# Designing a minibinder against a HAD hydrolase-like protein

A phenylalanine on a surface loop was the landmark of this site, lying between a largely hydrophobic helical face and a patch rich in charged residues. It belonged to the target, a HAD hydrolase-like protein from a Planctomycetota bacterium.

Target sequence: MASAIIIDIADVLTDEERNDQEAIALVRQIVATAGQRVSEEALRKAETFAINSFAPSPFEAMIFKLVNRDTTMALRCISAFRKNFNPTTNLRKDAGDILQACKQRGWRIATASRLSDEQSGALERARILQMIDVAGPPGAMKIELPDPRVLEFLVGTLGATPGDCIMLGTRLDNNIRPANMIRMTTIHLQQGRHGKHQLPRDLKDVPDYEAPDVQALLHVLPTVV

Starting binder, 63 residues: MTKAELPFVPKKELREILKFFLEQRPEIPKYATNTVLFLLLDDLPEEEFQRVIKEFREWKAKQ

This is the structural model for those sequences.
């Protein structure tokens, strides 16, 4: 019987759609300035490639694909992308419903990563910050997902074992796979660019539970054993 | 380690592999990002990838 849950932030508690649309538009603009005119089809193929590359930075992978693997041109475009991409926190209106459903199961709650000041502020203004018992690993730890030791640390901090702890996330590479490696229960929320489009590479990427959106997730959470 | 497994190594180990790869390839700019290095390594034929990984492991064992 589960006693704790680790929740990824992006596209679970936050809505990343605007940030993603702005990033893709910026990628298109930067690549076009470098002399590569980009059709909608090329853009979609590059995004699919990026999502399924499991590369450290999907938008940089998208750039590399769009410039036909020209390393010098890619690095110039990536530098421009990094200077000009300014993501913001967009808290989902149903984030509180997700946290409340977890609390109704009696689960202690951790986030999979540290909360930025902007994220903490948004959660505080929505009066749901206090539902989170552990806000990610300490910054000094210097271990990041998909390293399963991040999850081992959080499980221990929650006073659980991996077998009693759930990983809820949208990313097969960063969330589902490392949780499966340490035998946690896994819930894949198929929301956002990764949740909707990322494909498993092997059995470690296959979740125990799936939900196509938050409404479905709210029906799944009461059933998790 | 196969190319399919590369994305799932711990990030510290991945950074070490990518840095080692960069140091072996003078044609790659020194300011290459980890994503570019990752994709260049992933582009290698499987046999060449295996040689890079073997050399990395041998180098690391001597440290």
């Amino acid at each position: 019987m589960a006693s704790a849950i680790i929740i990824d932030i992006a596209d679970v508690l936050t809505d990343e759609e605007r940030n993603d649309q702005e990033a893709i538009a910026l990628v298109r603009q930067i690549v076009a300035t470098a002399g590569q005119r980009v059709s909608e089809e090329a853009l979609r193929k590059a995004e699919t490639f990026a999502i399924n590359s499991f590369a450290p930075s999907p938008f940089e992978a998208m750039i590399f694909k769009l410039v036909n693997r020209d390393t010098t041109m890619a690095l110039r475009c990536i530098s421009a992308f990094r200077k000009n991409f300014n993501p913001t926190t967009n808290l989902r209106k149903d984030a509180g419903d997700i946290l409340q459903a977890c609390k109704q199961r009696g689960w202690r709650i951790a986030t999979a990563s540290r909360l930025s000041d902007e994220q903490s502020g948004a959660l505080e203004r929505a009066r749901i910050l206090q539902m989170i018992d552990v806000a990610g690993p300490p910054g000094a730890m210097k271990i990041e997902l998909p390293d399963p030791r991040v999850l081992e640390f959080l499980v221990g901090t929650l006073g659980a074992t991996p077998g009693d702890c759930i990983m809820l996330g949208t990313r097969l590479d960063n969330n589902i796979r490392p949780a499966n490696m340490i035998r946690m229960t896994t819930i894949h929320l198929q929301q956002g660019r990764h949740g909707k489009h990322q494909l498993p590479r092997d059995l470690k990427d296959v979740p125990d539970y799936e939900a196509p959106d938050v409404q479905a997730l709210l029906h799944v959470l009461p059933t998790v054993v | 380690m196969t190319k399919a497994e590369l994305p799932f190594v711990p990030k510290k180990e991945l950074r070490e592999i990518l840095k080692f790869f960069l140091e072996q390839r003078p044609e790659i700019p020194k300011y290459a990002t980890n994503t570019v290095l990752f994709l260049l390594l992933d582009d290698l034929p499987e046999e060449e990838f295996q040689r890079v990984i073997k050399e990395f492991r041998e180098w690391k064992a001597k440290q």

Plausible as they may seem, all structures and outcomes here were computed, not measured. Each step made one substitution in the best design so far, and it was carried forward only if the variant outranked that design.

## The binder's third helix

The first step, F38L, changed a binder ring that rested on the landmark, target F54, and its neighbors A55 and P56. The variant ranked far worse. It had no reliable pose, but leucine probably could not cover this loop as a broad, flat ring did.

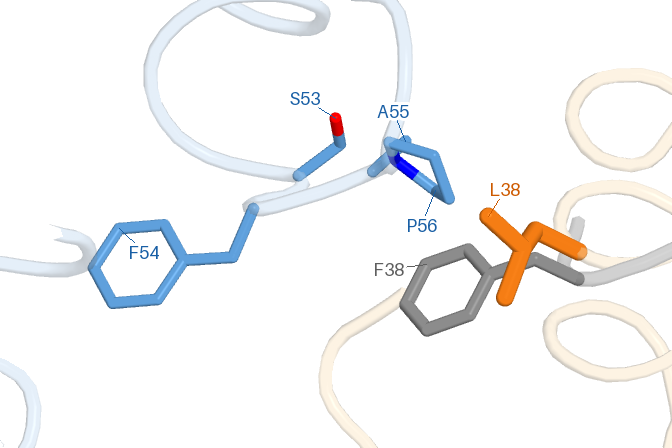
F38L laid onto the earlier pose, with the old side chain gray, the new one orange, and target S53, F54, A55 and P56 blue. Here and below, any dashes link polar atoms that lie close in one sampled model; the description keeps to bonds found in a majority of the models.

Binder T35 hydrogen-bonded to the backbone of target S57 and lay against S57, E60 and A61. T35I was strongly disfavored by the calculation, and no convincing complex emerged. Isoleucine kept the branched shape but added bulk and removed the hydroxyl, likely leaving a backbone group without its partner.

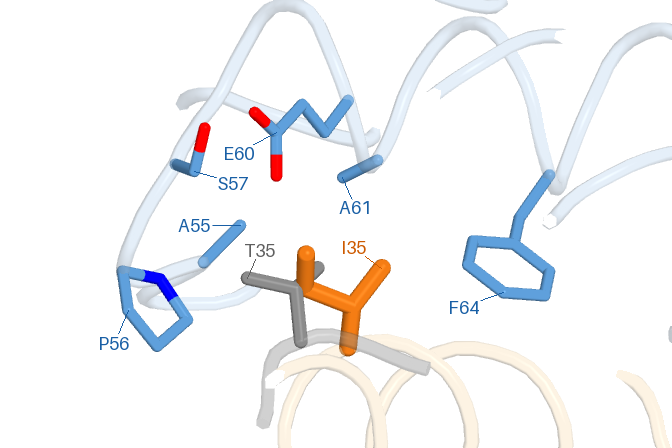
T35I beside target S57, E60 and A61.

L39K put a charge where the binder's leucine had nestled among target F49, A61 and F64. It ranked far lower, with an uncertain placement. Burying lysine among nonpolar groups presumably meant stripping away its water for little return.

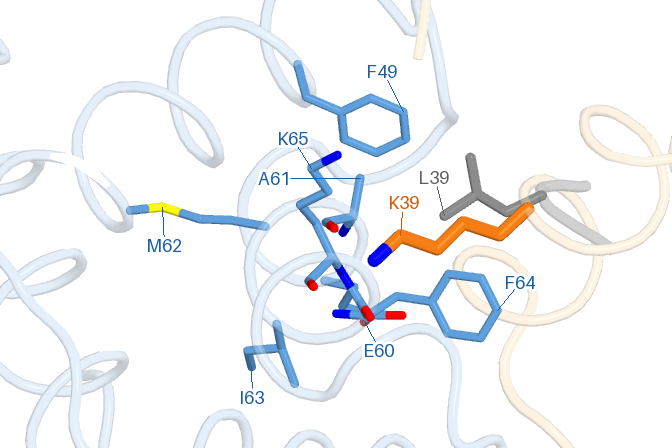
L39K overlaid on the earlier pose, near target F49, A61 and F64.

## The rim of the interface

In the binder's first helix, P7 leaned on target F54. P7F ranked worse and could not be positioned with confidence. Although two aromatic rings can stack, the compact, rigid proline may have suited the local shape better.

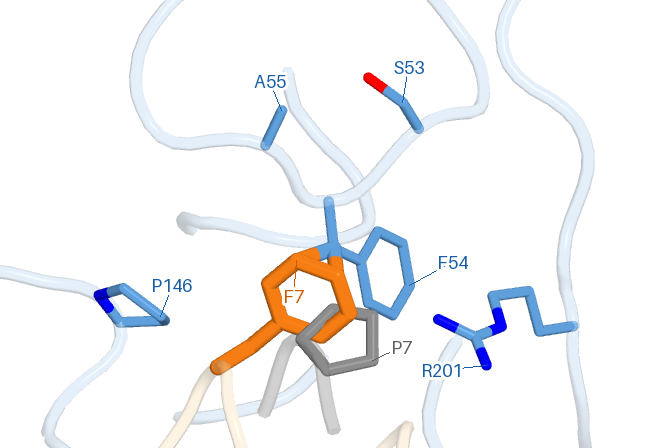
P7F with target S53, F54 and R201.

P29R altered a binder loop proline that touched target L75. This substitution was predicted to weaken binding greatly. No dependable contacts could be read, but a flexible, charged arginine may have loosened the loop while making a poor partner for leucine.

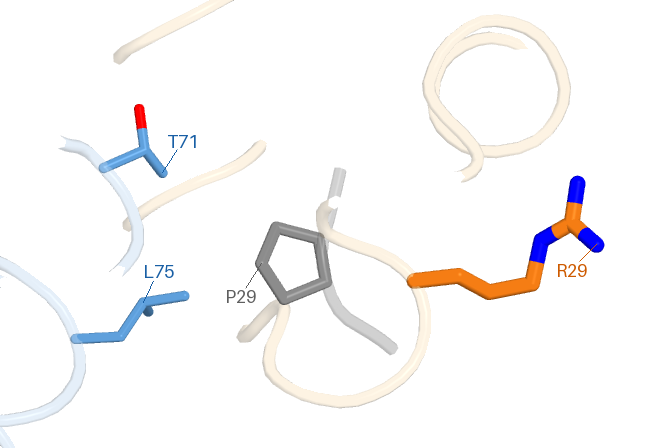
P29R next to target T71 and L75.

Binder D43 lay against target R69 and formed a salt bridge with it. The calculation heavily disfavored D43F, leaving its pose unresolved. Trading a charge pair for a bulky nonpolar ring at the edge of the site was the likely cost.

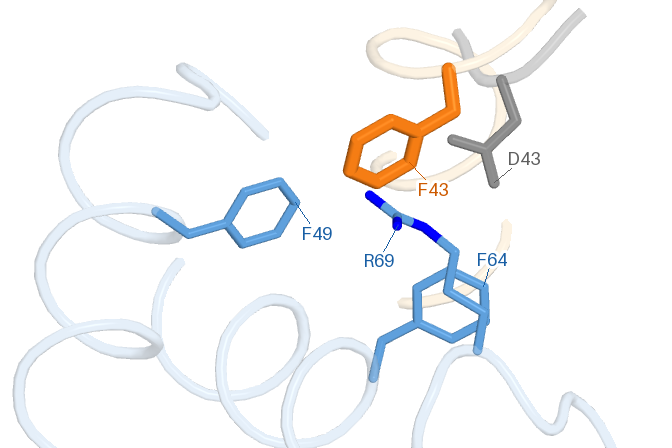
D43F placed on the earlier pose, with target F49, F64 and R69.

## Around target F54, E60 and F64

F8N replaced a binder ring that sat against target F54, D173, R177 and R201. The design ranked much lower and lacked a trustworthy pose. Phenylalanine can pack against both another ring and the hydrocarbon stem of arginine, and asparagine was probably too small and polar to do so.

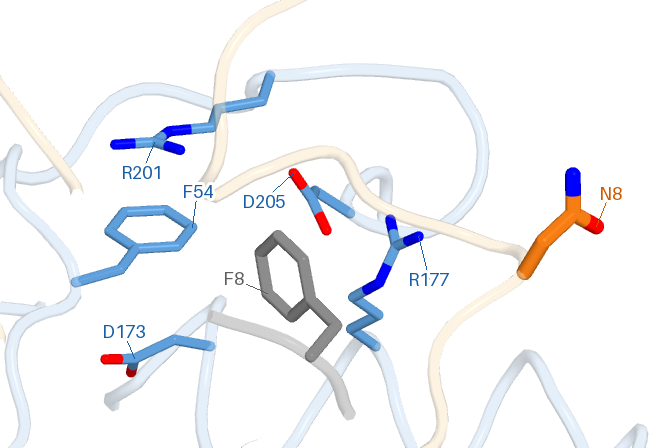
F8N superposed on the earlier pose, among target F54, D173, R177 and R201.

The next step, L40F, enlarged a binder side chain in contact with target F64. It ranked far worse. The complex was too uncertain to interpret, though the rigid ring may not have fitted where leucine did. Staying hydrophobic was not enough.

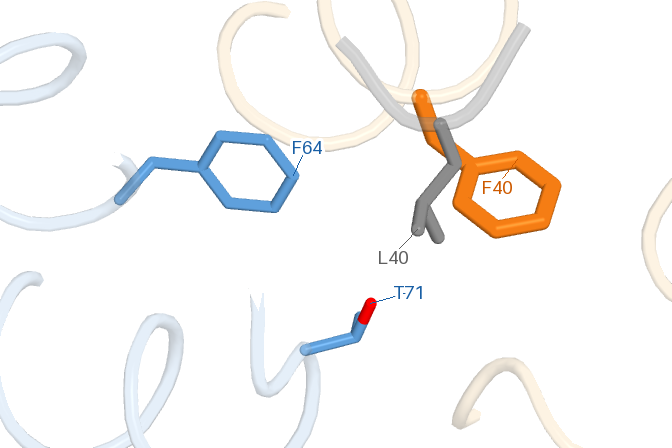
L40F near target F64 and T71.

F38V returned to the binder ring covering target F54, A55 and P56. Valine was strongly disfavored, and no clear binding mode appeared. Together with F38L, this suggested that smaller aliphatic groups could not supply the ring's reach and surface.

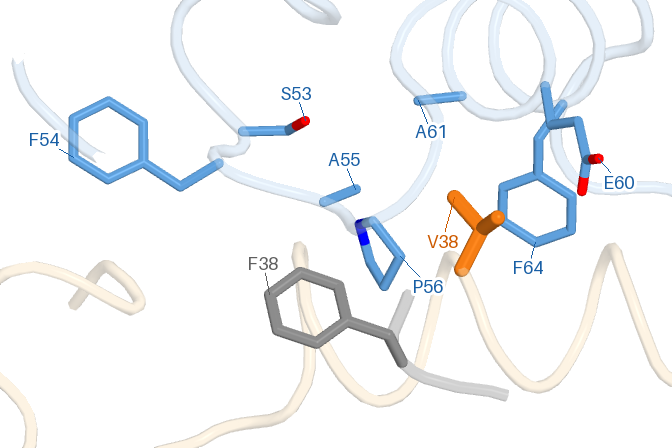
F38V set onto the earlier pose, beside target F54, A55 and P56.

In the binder's loop, T33 hydrogen-bonded to target E60 and also touched R82. With T33I, predicted binding weakened sharply. The pose was doubtful, but isoleucine had no hydroxyl to offer the carboxylate, a plausible cause.

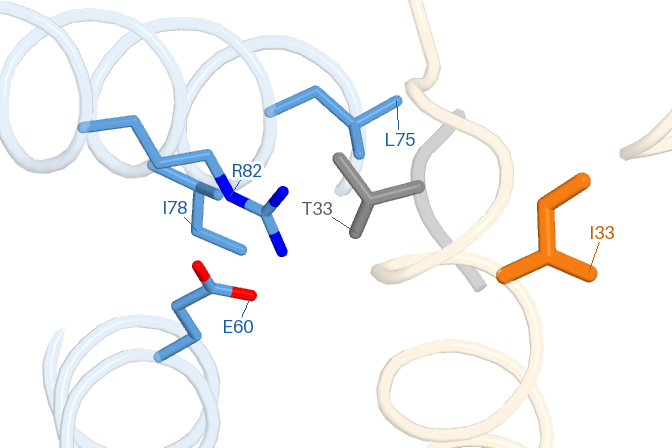
T33I with target E60, L75, I78 and R82.

F8E brought an acid to the binder position whose ring had met target F54, D173, R177 and R201. It ranked lower, without a well-defined pose. Any attraction to the arginines apparently fell short of replacing the ring's packing.

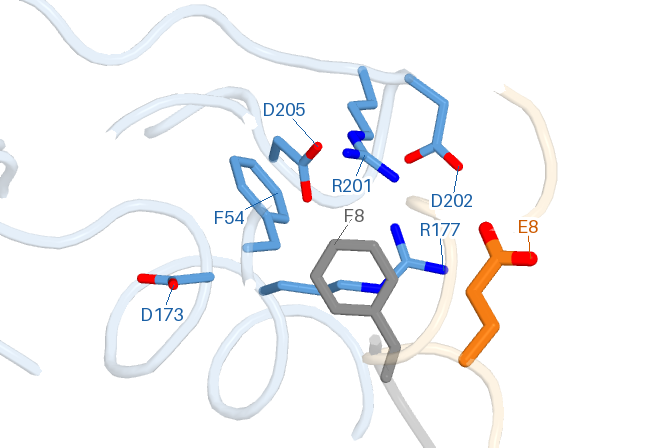
F8E laid over the earlier pose, near target F54, R177 and R201.

T33F tried a ring in place of the binder threonine beside target E60 and R82. This variant ranked far lower and gave no credible arrangement. Like isoleucine, phenylalanine was larger and could not make the hydrogen bond, pointing to a need for a small polar residue.

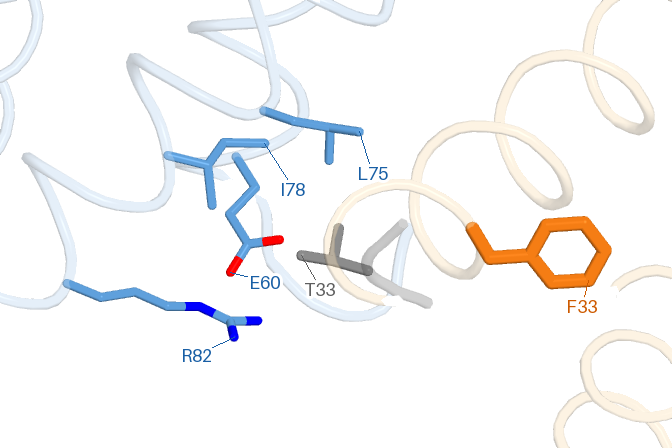
T33F overlaid on the earlier pose, with target E60, I78 and R82.

F8H exchanged one ring for another where the binder contacted target F54, D173, R177 and R201. The calculation strongly disfavored it, and its placement stayed unclear. Asparagine, glutamate and histidine were all more polar than phenylalanine, so this position seemed to need a large nonpolar surface.

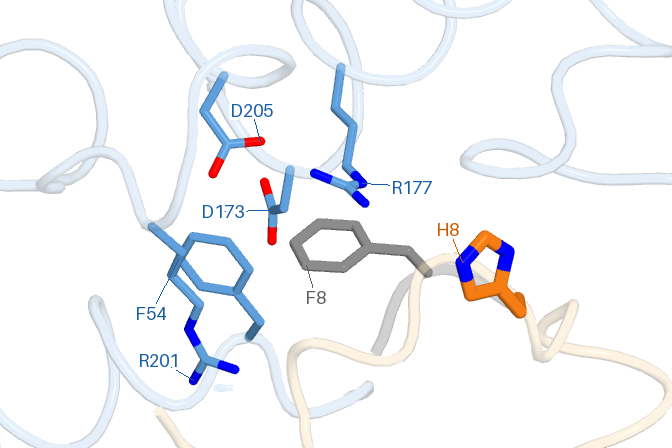
F8H superposed on the earlier pose, amid target F54, D173, R177 and R201.

## The binder's second helix and the target's acidic loop

Binder K11 ran along target E144, L145 and P146, forming a salt bridge with E144. K11T ranked better and became the best design so far. T11 hydrogen-bonded to the backbone of target E144, and its own backbone bonded to target D147, while binder P10 lost its contact with D147. The shorter residue may have let the chains approach closely enough for hydrogen bonds worth more than a flexible salt bridge.

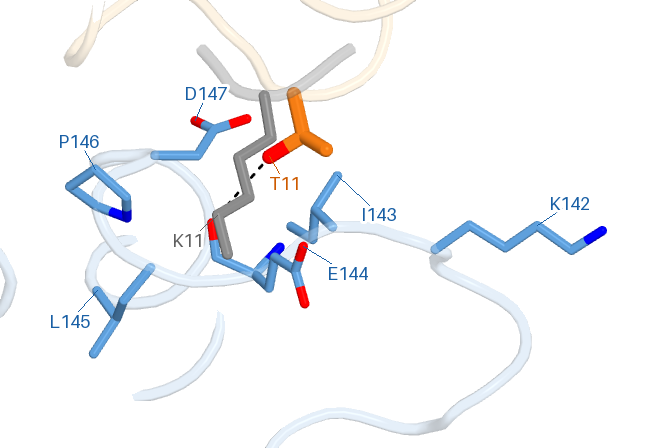
K11T along target I143, E144, P146 and D147.

L22N, made on the K11T design, changed a binder leucine with no lasting target contact. It ranked far worse. N22 also stayed off the target, yet both T11 hydrogen bonds vanished. Binder P10 regained target D147, binder F38 reached target S53, and the backbone of binder L39 bonded to target R69. The leucine may have supported the binder's own fold, so that replacing it shifted the interface.

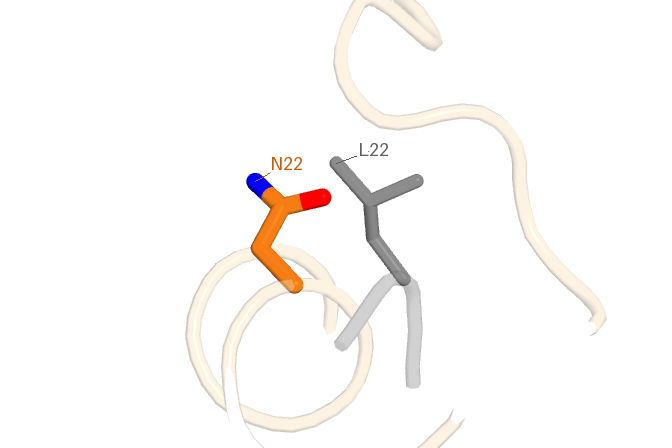
L22N, with no target residue near enough to draw.

## The binder's first helix and the stretch around T33

P7W placed the largest aromatic side chain where the binder's proline touched target F54. It was predicted to weaken binding. W7 still met F54, but binder F8 no longer did, and T11 lost its bond to the backbone of target E144. As with P7F, extra bulk here plausibly disturbed the neighboring contacts.

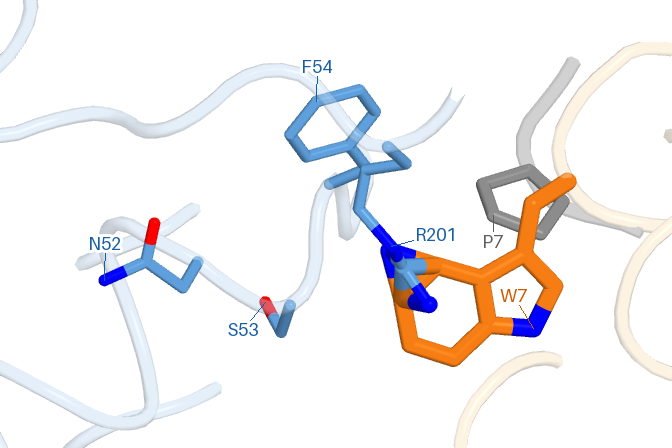
P7W with the old binder laid onto the new pose, near target N52, S53, F54 and R201.

Binder N34, at the start of the third helix, made no persistent contact with the target. N34E was favored by the calculation and was kept alongside K11T. E34 made no steady contact either, although binder T11 gained a further hydrogen bond to target D147. Glutamate can stabilize the beginning of a helix, but local contacts did not explain the result.

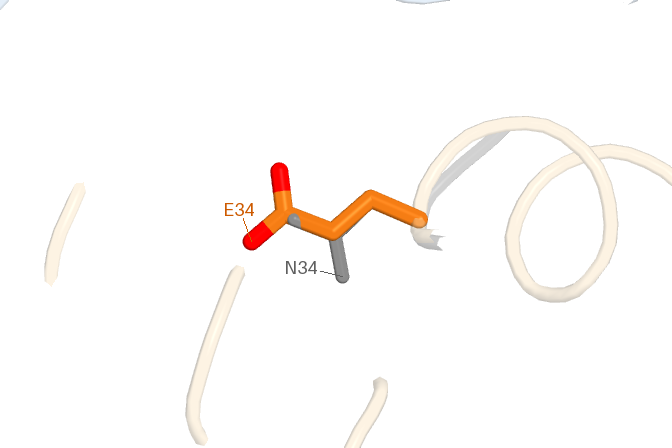
N34E, with no target residue within drawing range.

Y31N shrank a binder loop residue that rested on target L75. It ranked higher and was retained. N31 only grazed L75, so the contacts offered no explanation. Asparagine, common in turns, may have suited the loop's conformation.

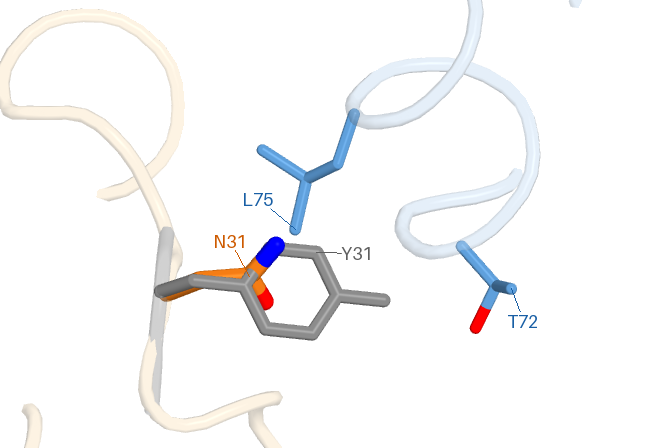
Y31N beside target T72 and L75.

## The whole interface

The best design overall combined K11T, Y31N and N34E, and it ranked far better than the start, with a confidently predicted interface.

Final sequence: MTKAELPFVPTKELREILKFFLEQRPEIPKNATETVLFLLLDDLPEEEFQRVIKEFREWKAKQ

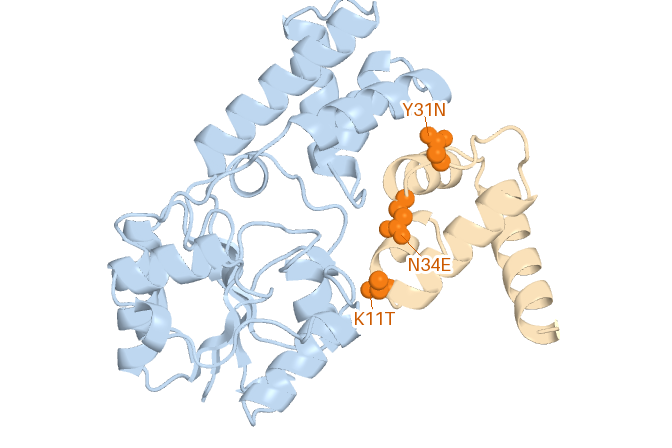
The final complex, with the target pale blue, the binder pale orange and the side chains that differ from the start as orange spheres.

The predictions favored phenylalanine at binder positions 8 and 38, both against target F54. Next to them, binder V36, L39 and L40 covered target F64 with aliphatic side chains, and binder P29 rested on target T71 and L75. The preferred polar anchors were short: threonines at binder positions 11, 33 and 35, bonding respectively to the target's E144–D147 loop, E60 and the S57 backbone. Binder R15, never varied, kept a salt bridge to target E144.

Away from the main contacts, the calculation favored asparagine at binder position 31, glutamate at 34 and leucine at 22. It also preferred P7 and D43 to aromatic replacements, although neither was among the final contacts. By these predictions, a binder for this target should avoid smaller or more polar replacements for its anchoring phenylalanines, lysine at 39, arginine at 29, added bulk at 7 or 40, and hydrophobic substitutes for the threonines at 33 and 35.